The target was nucleoside diphosphate kinase 1 from a flowering plant, an enzyme that transfers phosphate between nucleotides. Its site combined an exposed β-strand with the surrounding helices and loops, a partly hydrophobic surface bordered by charged residues.

Target sequence: MEQTFIMIKPDGVQRGLIGDIISRFEKKGFYLKGMKFMNVERSFAQQHYADLSDKPFFPGLVEYIISGPVVAMVWEGKDVVLTGRRIIGATRPWEAAPGTIRGDYAVEVGR

Starting binder sequence: GELTPEEDRKLEKRLRGLAYLILMILDDEDEARRKFLEAVKKKGLSERFIKKYIEMFDEIQKRFPVISG

Backbone model:
Amino acid sequence: MEQTFIMIKPDGVQRGLIGDIISRFEKKGFYLKGMKFMNVERSFAQQHYADLSDKPFFPGLVEYIISGPVVAMVWEGKDVVLTGRRIIGATRPWEAAPGTIRGDYAVEVGR
Amino acid sequence: GELTPEEDRKLEKRLRGLAYLILMILDDEDEARRKFLEAVKKKGLSERFIKKYIEMFDEIQKRFPVISG
Repeated sequence: MEQTFIMIKPDGVQRGLIGDIISRFEKKGFYLKGMKFMNVERSFAQQHYADLSDKPFFPGLVEYIISGPVVAMVWEGKDVVLTGRRIIGATRPWEAAPGTIRGDYAVEVGR
Repeated sequence: GELTPEEDRKLEKRLRGLAYLILMILDDEDEARRKFLEAVKKKGLSERFIKKYIEMFDEIQKRFPVISG
């Protein structure tokens, strides 16, 4: 059966969105197959700095993603990749429909 | 350039890590793809390998949506 990886970034964790996100996937009939509450290590980000820029890579974006824990999840179900993206909504919050995670919480784009 | 099988395997592993990092720090999917493509193109690879690694990125991105508040 199809699987997808879903990550909740530190601000989603700080806003208390973990339970609502899990609930939306479970209500669609998907199965949580794995979940990890973890910190992204600075050393992981540092090993890629040279690959990312003839300009300074965006240190602020790295500092954000390592600023607090994230939730990494694997979900399973029929068409979970496509349906999961529909649950999450359009990347730009102003284009994300009401009833999607991005539309309901006005998640910022382009950090 | 062309890569030996060992070089290809090592670079693929490194580029998977890079893809995950880019997707974690950039919310805009088009910008994320552009940044990954820029990194790959700087390596002076043949079009065959550039295409391979971009297809890898596209598959990872399809299966790795990131949610931020």

The 69-residue minibinder laid its first helix against the target's helices and paired a short C-terminal strand with the target's strand. All structures and binding changes here were computed predictions, not measurements. Each variant was made from, and compared with, the best design up to that point, called the template.

Variant L21I, modelled against the target, showed a loss in affinity. Leu21, in the binder's first helix, had rested against target Phe44, Ala45 and His48, and the variant could not be placed reliably. Isoleucine branches closer to the backbone and may have fitted this patch poorly.

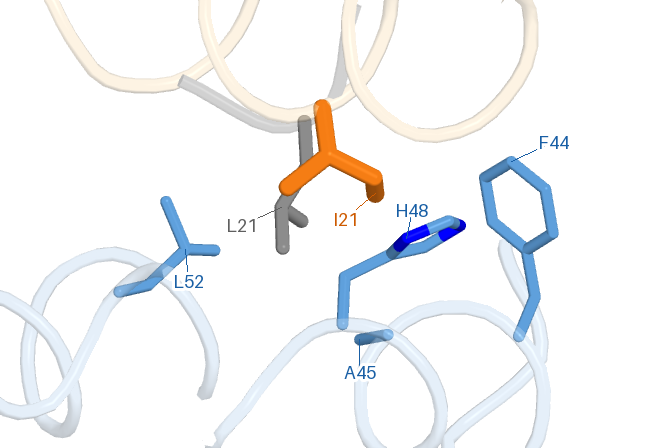
L21I is shown with the old side chain in gray, the new one in orange, and target Phe44, Ala45, His48 and Leu52 in blue. Only one of the repeated predictions is pictured each time, with dashes for its possible hydrogen bonds; the description keeps to bonds found in a majority of the models.

Computed against the template, D27A/K42T was negative for binding. The binder's loop residue Asp27 had formed a salt bridge with target Lys9 and touched target Val109, while Lys42, in its second helix, only grazed the surface. No dependable binding geometry emerged. The lost carboxylate was a plausible cause, although the mutations were not separated.

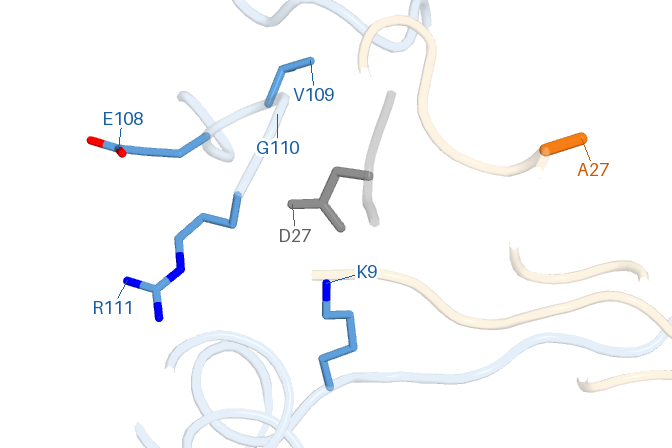
D27A is overlaid on the earlier pose, near target Lys9 and Val109.

For D27S, predicted binding deteriorated relative to the template. The binder's placement was again uncertain. Serine is polar but uncharged, so this result suggested that position 27 needed a negative charge opposite target Lys9.

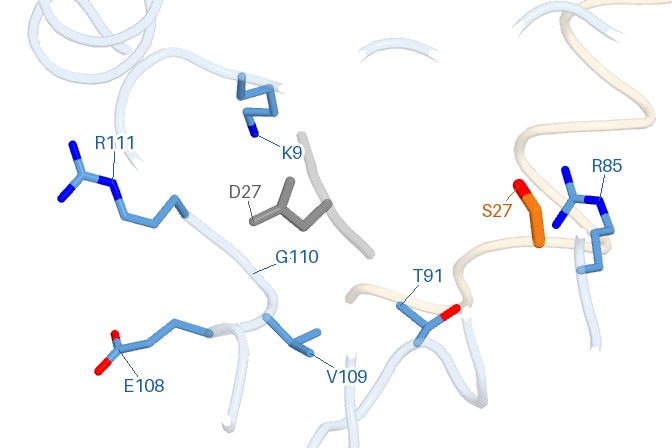
D27S is overlaid on the earlier pose, near target Lys9, Val109 and Arg111.

Introducing K42F lowered the binder's predicted affinity. Its Lys42 had only brushed target Ala50, Asp51 and Ser53, and the variant had no trustworthy pose, so contacts explained little. An aromatic ring may have been ill suited to this polar rim.

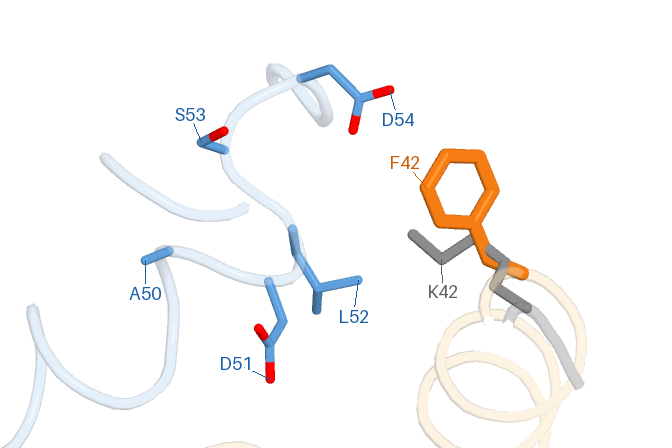
K42F is shown beside the target stretch from Ala50 to Asp54.

The binder with I25L/K35E was predicted to be a far stronger hit and became the template. In the first helix, Leu25 retained contact with target Leu61 and Ile65 and exchanged target Phe57 for Phe58 and Val62. In the second, where Lys35 had lacked a steady partner, Glu35 hydrogen-bonded to target Ser53, lay against target Phe58 and formed a salt bridge with target Lys55. Binder Leu26 and Asp27 also engaged target Arg111. Better hydrophobic fit and complementary charge could both have contributed.

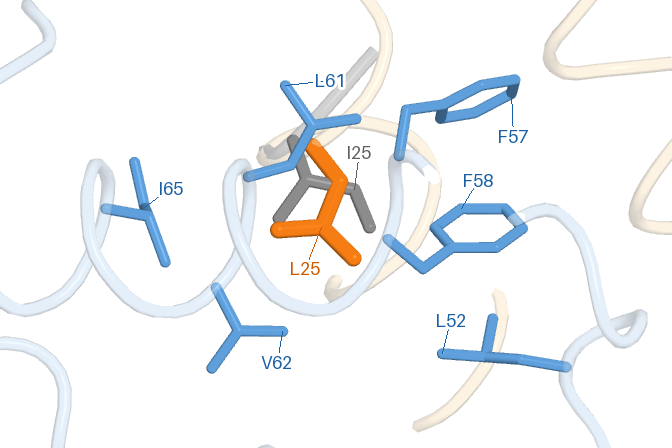
I25L is shown among target Phe57, Phe58, Leu61, Val62 and Ile65.

In this binder, E35T reduced predicted binding. Thr35 scarcely reached the target, giving up the hydrogen bonds to target Ser53 and the salt bridge to target Lys55. A new salt bridge between binder Lys42 and target Asp54 apparently did not compensate.

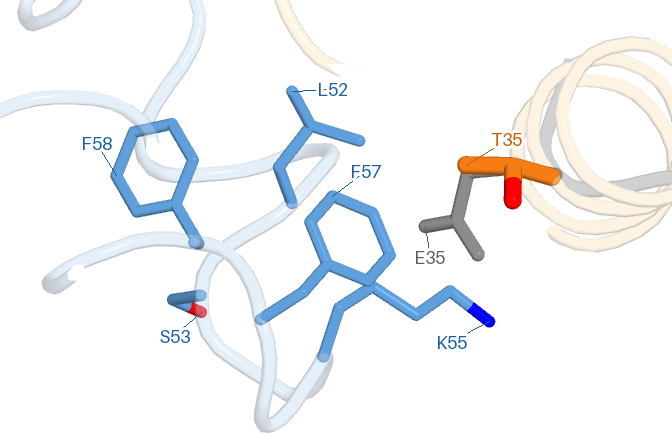
E35T is shown near target Ser53, Lys55 and Phe58.

Variant G69H showed a computed loss in affinity. The backbone of the binder's terminal Gly69 had hydrogen-bonded to target Asp11 and Arg15. Histidine instead leaned on target Lys9, Asp11, Tyr64 and Val107, and that packing perhaps failed to repay the lost bonds.

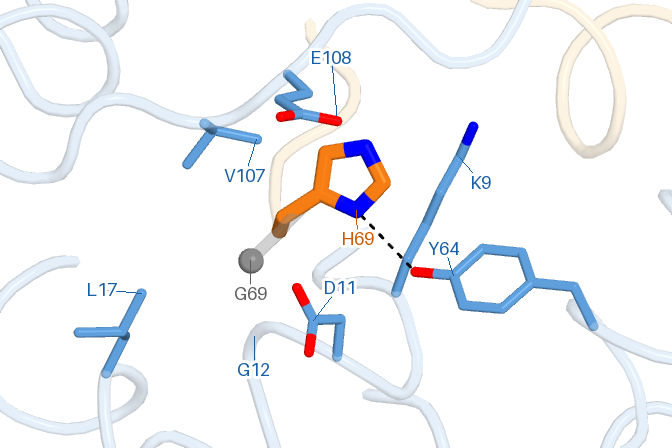
G69H is shown with target Lys9, Asp11, Tyr64 and Val107.

Computed against the template, G69I was positive for binding and was carried forward. Ile69 kept the backbone hydrogen bond to target Asp11, added one to target Val107, and nestled among target residues including Arg15, Leu17 and Tyr105. The contrast with histidine suggested that this spot rewarded an aliphatic side chain rather than bulk alone.

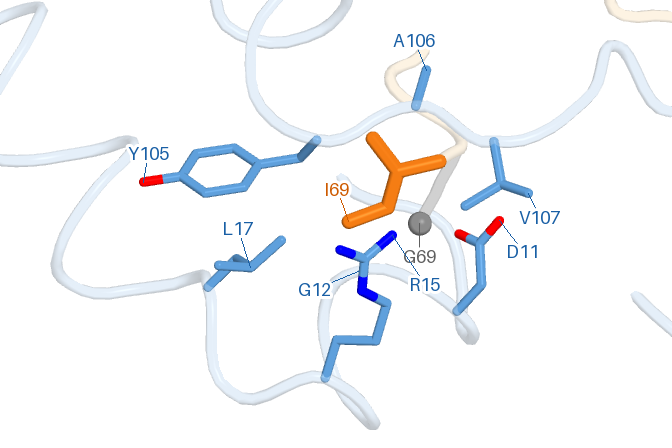
G69I is shown with target Asp11, Arg15, Leu17, Tyr105 and Val107.

For E35S, modelled binding deteriorated. Binder Ser35 merely skimmed target Phe58 and no longer bonded to target Ser53 or Lys55. As with threonine, a short hydroxyl side chain seemed unable to replace the reach and charge of glutamate.

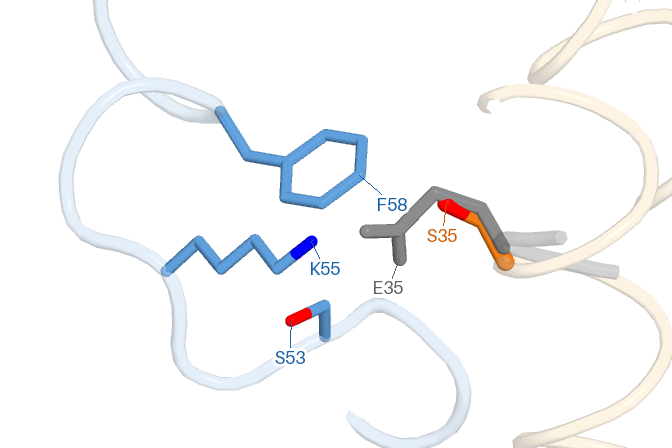
E35S is shown beside target Ser53, Lys55 and Phe58.

Introducing I67K sharply lowered predicted affinity. Ile67, on the binder's strand, had sat in a pocket formed by target Ile6, Ile21, Ile88 and Ile101. Lysine kept only Ile88 of these, lay near the like charge of target Arg85, and lost backbone pairing with target Lys9. Burying a charge is costly, which probably kept it out of the pocket.

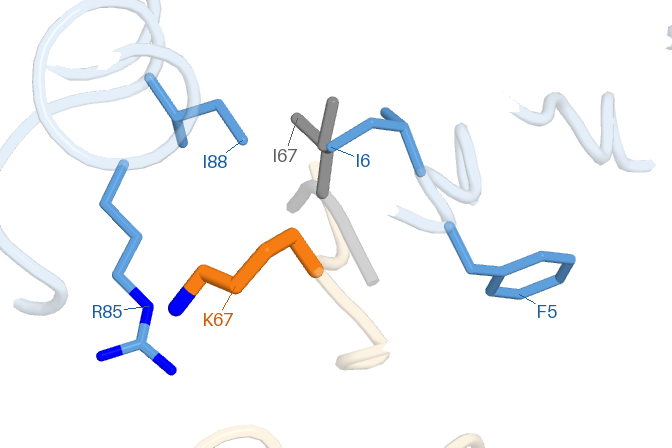
I67K is shown near target Ile6, Arg85 and Ile88, with the old binder overlaid on the new pose.

The binder with F64I was a far weaker predicted hit than the template. Its strand residue Phe64 had covered target Phe5 and Met7, whereas isoleucine reached only Phe5. Neighboring binder Arg63 also lost contact with target Glu2 and Val81. The broad aromatic ring may have helped seat this whole segment.

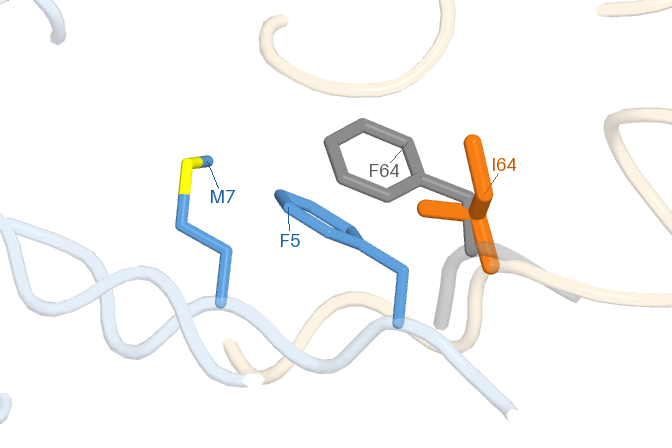
F64I is shown against target Phe5 and Met7.

In this binder, R63T did not appreciably alter predicted binding, and the template was retained. At the end of the third helix, threonine gave up arginine's contacts with target Glu2, Gln3 and Val81 but preserved the backbone hydrogen bonds to target Thr4 and Phe5. The main chain therefore seemed to matter most here.

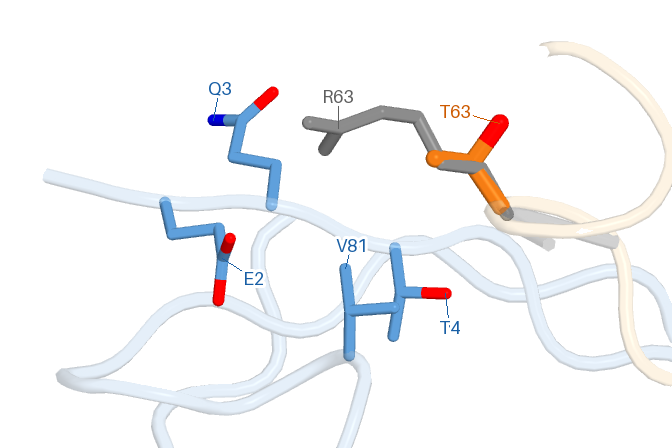
R63T is shown with target Glu2, Gln3, Thr4 and Val81.

Variant L25P/E29D showed a large computed loss in affinity. Binder Leu25 had filled the hydrophobic patch around target Leu61, and binder Glu29 had paired with target Arg85. The variant found no convincing pose. Proline could have distorted the first helix, and the shorter aspartate could have strained the salt bridge, but neither was tested alone.

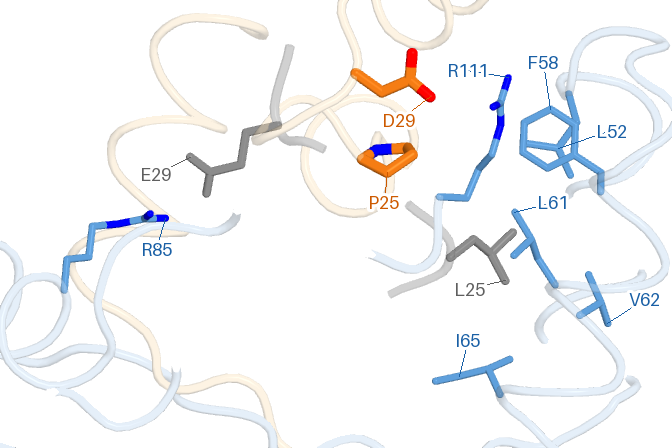
L25P/E29D is overlaid on the earlier pose, near target Phe58, Leu61, Ile65 and Arg85.

Computed against the template, R14H was essentially flat for binding and was not kept. In the first helix, arginine's salt bridge to target Asp51 became a hydrogen bond, and histidine also rested on target His48. The exchange appeared roughly even.

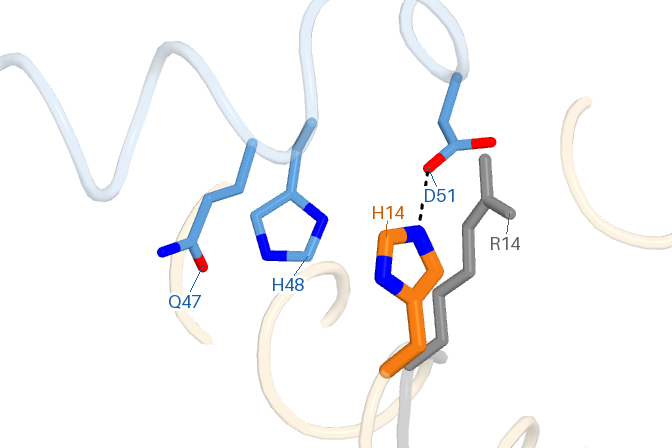
R14H is shown with target Gln47, His48 and Asp51.

For P65M, predicted binding improved, and this variant became the template. Binder Pro65 had touched target Ile6, Arg85 and Ile88, and methionine extended that packing to target Thr4, Val81 and Gly84. It also added a backbone hydrogen bond with target Phe5. Unlike proline, methionine has a backbone NH to donate, so both strand pairing and packing probably benefited. Binder Phe64 and Val66 lost their contacts with target Met7, suggesting that those were not essential in themselves.

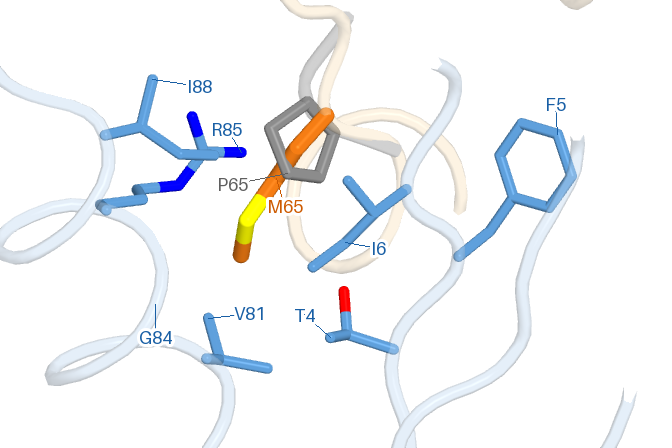
P65M is shown among target Thr4, Phe5, Ile6, Val81, Arg85 and Ile88.

Introducing R63K/V66I lowered the expected affinity. Binder Lys63 lost the salt bridge to target Glu2, while Ile66, on the binder's strand, kept valine's contacts and added one with target Met7. These small changes did not clearly explain the decline.

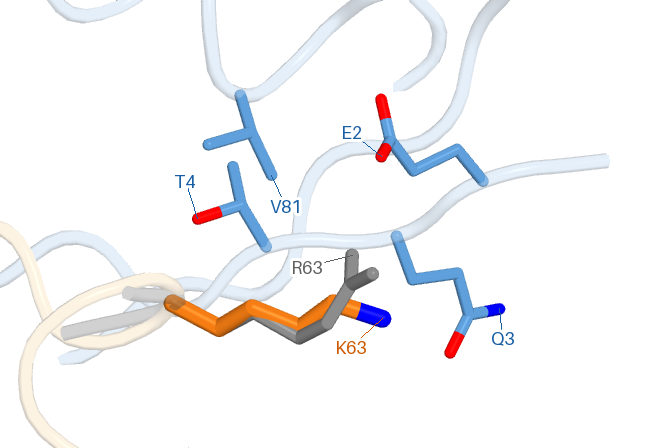
The R63K mutation of this pair is shown near target Glu2, Thr4 and Val81.

The binder with S68K was predicted to be comparable to the template, which stayed in place. Its tail residue Ser68 had touched target Lys9, whereas lysine reached target Tyr64 and Gly110. This loop position seemed able to swap partners at little cost.

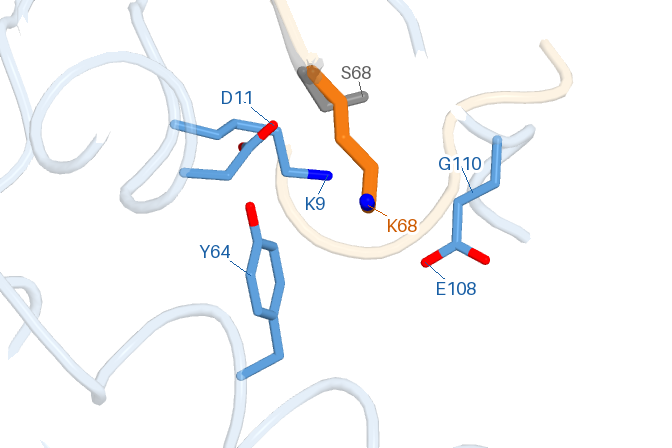
S68K is shown with target Lys9, Tyr64 and Gly110.

In this binder, R63K alone left computed binding about the same and was not adopted. The salt bridge to target Glu2 disappeared while the backbone bonds survived, as with threonine. This implicated V66I, alone or in combination with R63K, in the earlier loss, perhaps through crowding.

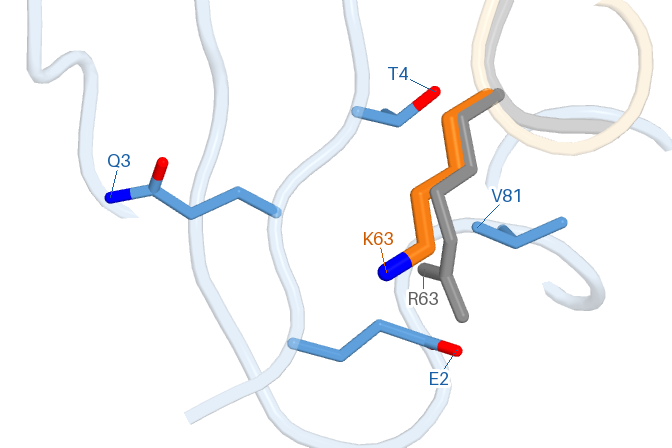
R63K is shown with target Glu2, Gln3, Thr4 and Val81.

Variant L18S/M24F, modelled against the target, showed a loss in affinity. In the first helix, Ser18 traded leucine's packing against target His48 and Asp51 for hydrogen bonds to that histidine and contact with target Leu52. Binder Phe24 still touched target Met7 but lost methionine's contacts with target Val40, Phe44 and Ile65. Poorer hydrophobic packing at either position could have been responsible.

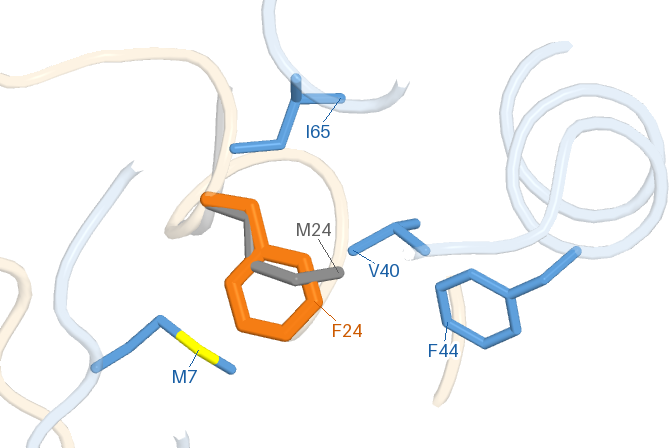
M24F is shown with target Met7, Val40, Phe44 and Ile65.

The best design of the series carried I25L/K35E/P65M/G69I. It had a confidently modelled interface and was predicted to bind far better than the start.

Final binder sequence: GELTPEEDRKLEKRLRGLAYLILMLLDDEDEARREFLEAVKKKGLSERFIKKYIEMFDEIQKRFMVISI

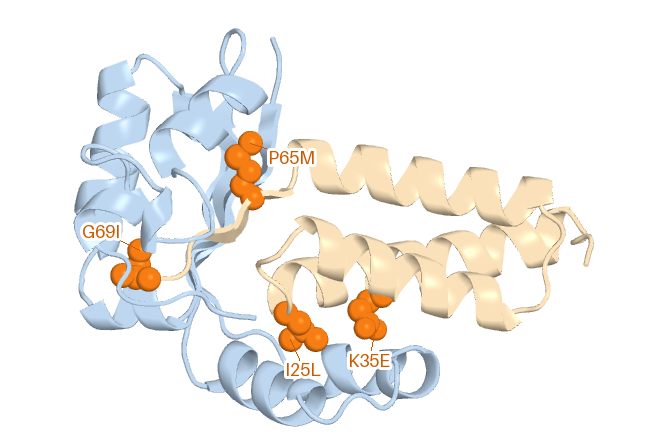
The final complex is shown with the target in pale blue, the binder in pale orange, and side chains that differ from the start as orange spheres.

Overall, the predictions favored a binder with hydrophobic anchors on both its first helix and its strand. On the helix, they favored Leu21 and Leu25 alongside Leu18 and a flexible Met24, although only position 21 was varied alone. On the strand and tail, they favored intact backbone pairing, an aromatic Phe64, methionine at 65, a compact Val66 and aliphatic isoleucines at 67 and 69. Around these anchors, they preferred acidic binder residues facing target lysines, with Asp27 opposite Lys9 and Glu35 opposite Lys55. Binder positions 14, 63 and 68 tolerated the single substitutions tried. The predictions disfavored a charge in the pocket at 67, isoleucine at 21 or 64, short neutral side chains at 27 or 35, phenylalanine at 42, histidine at 69 and, probably, proline in the first helix.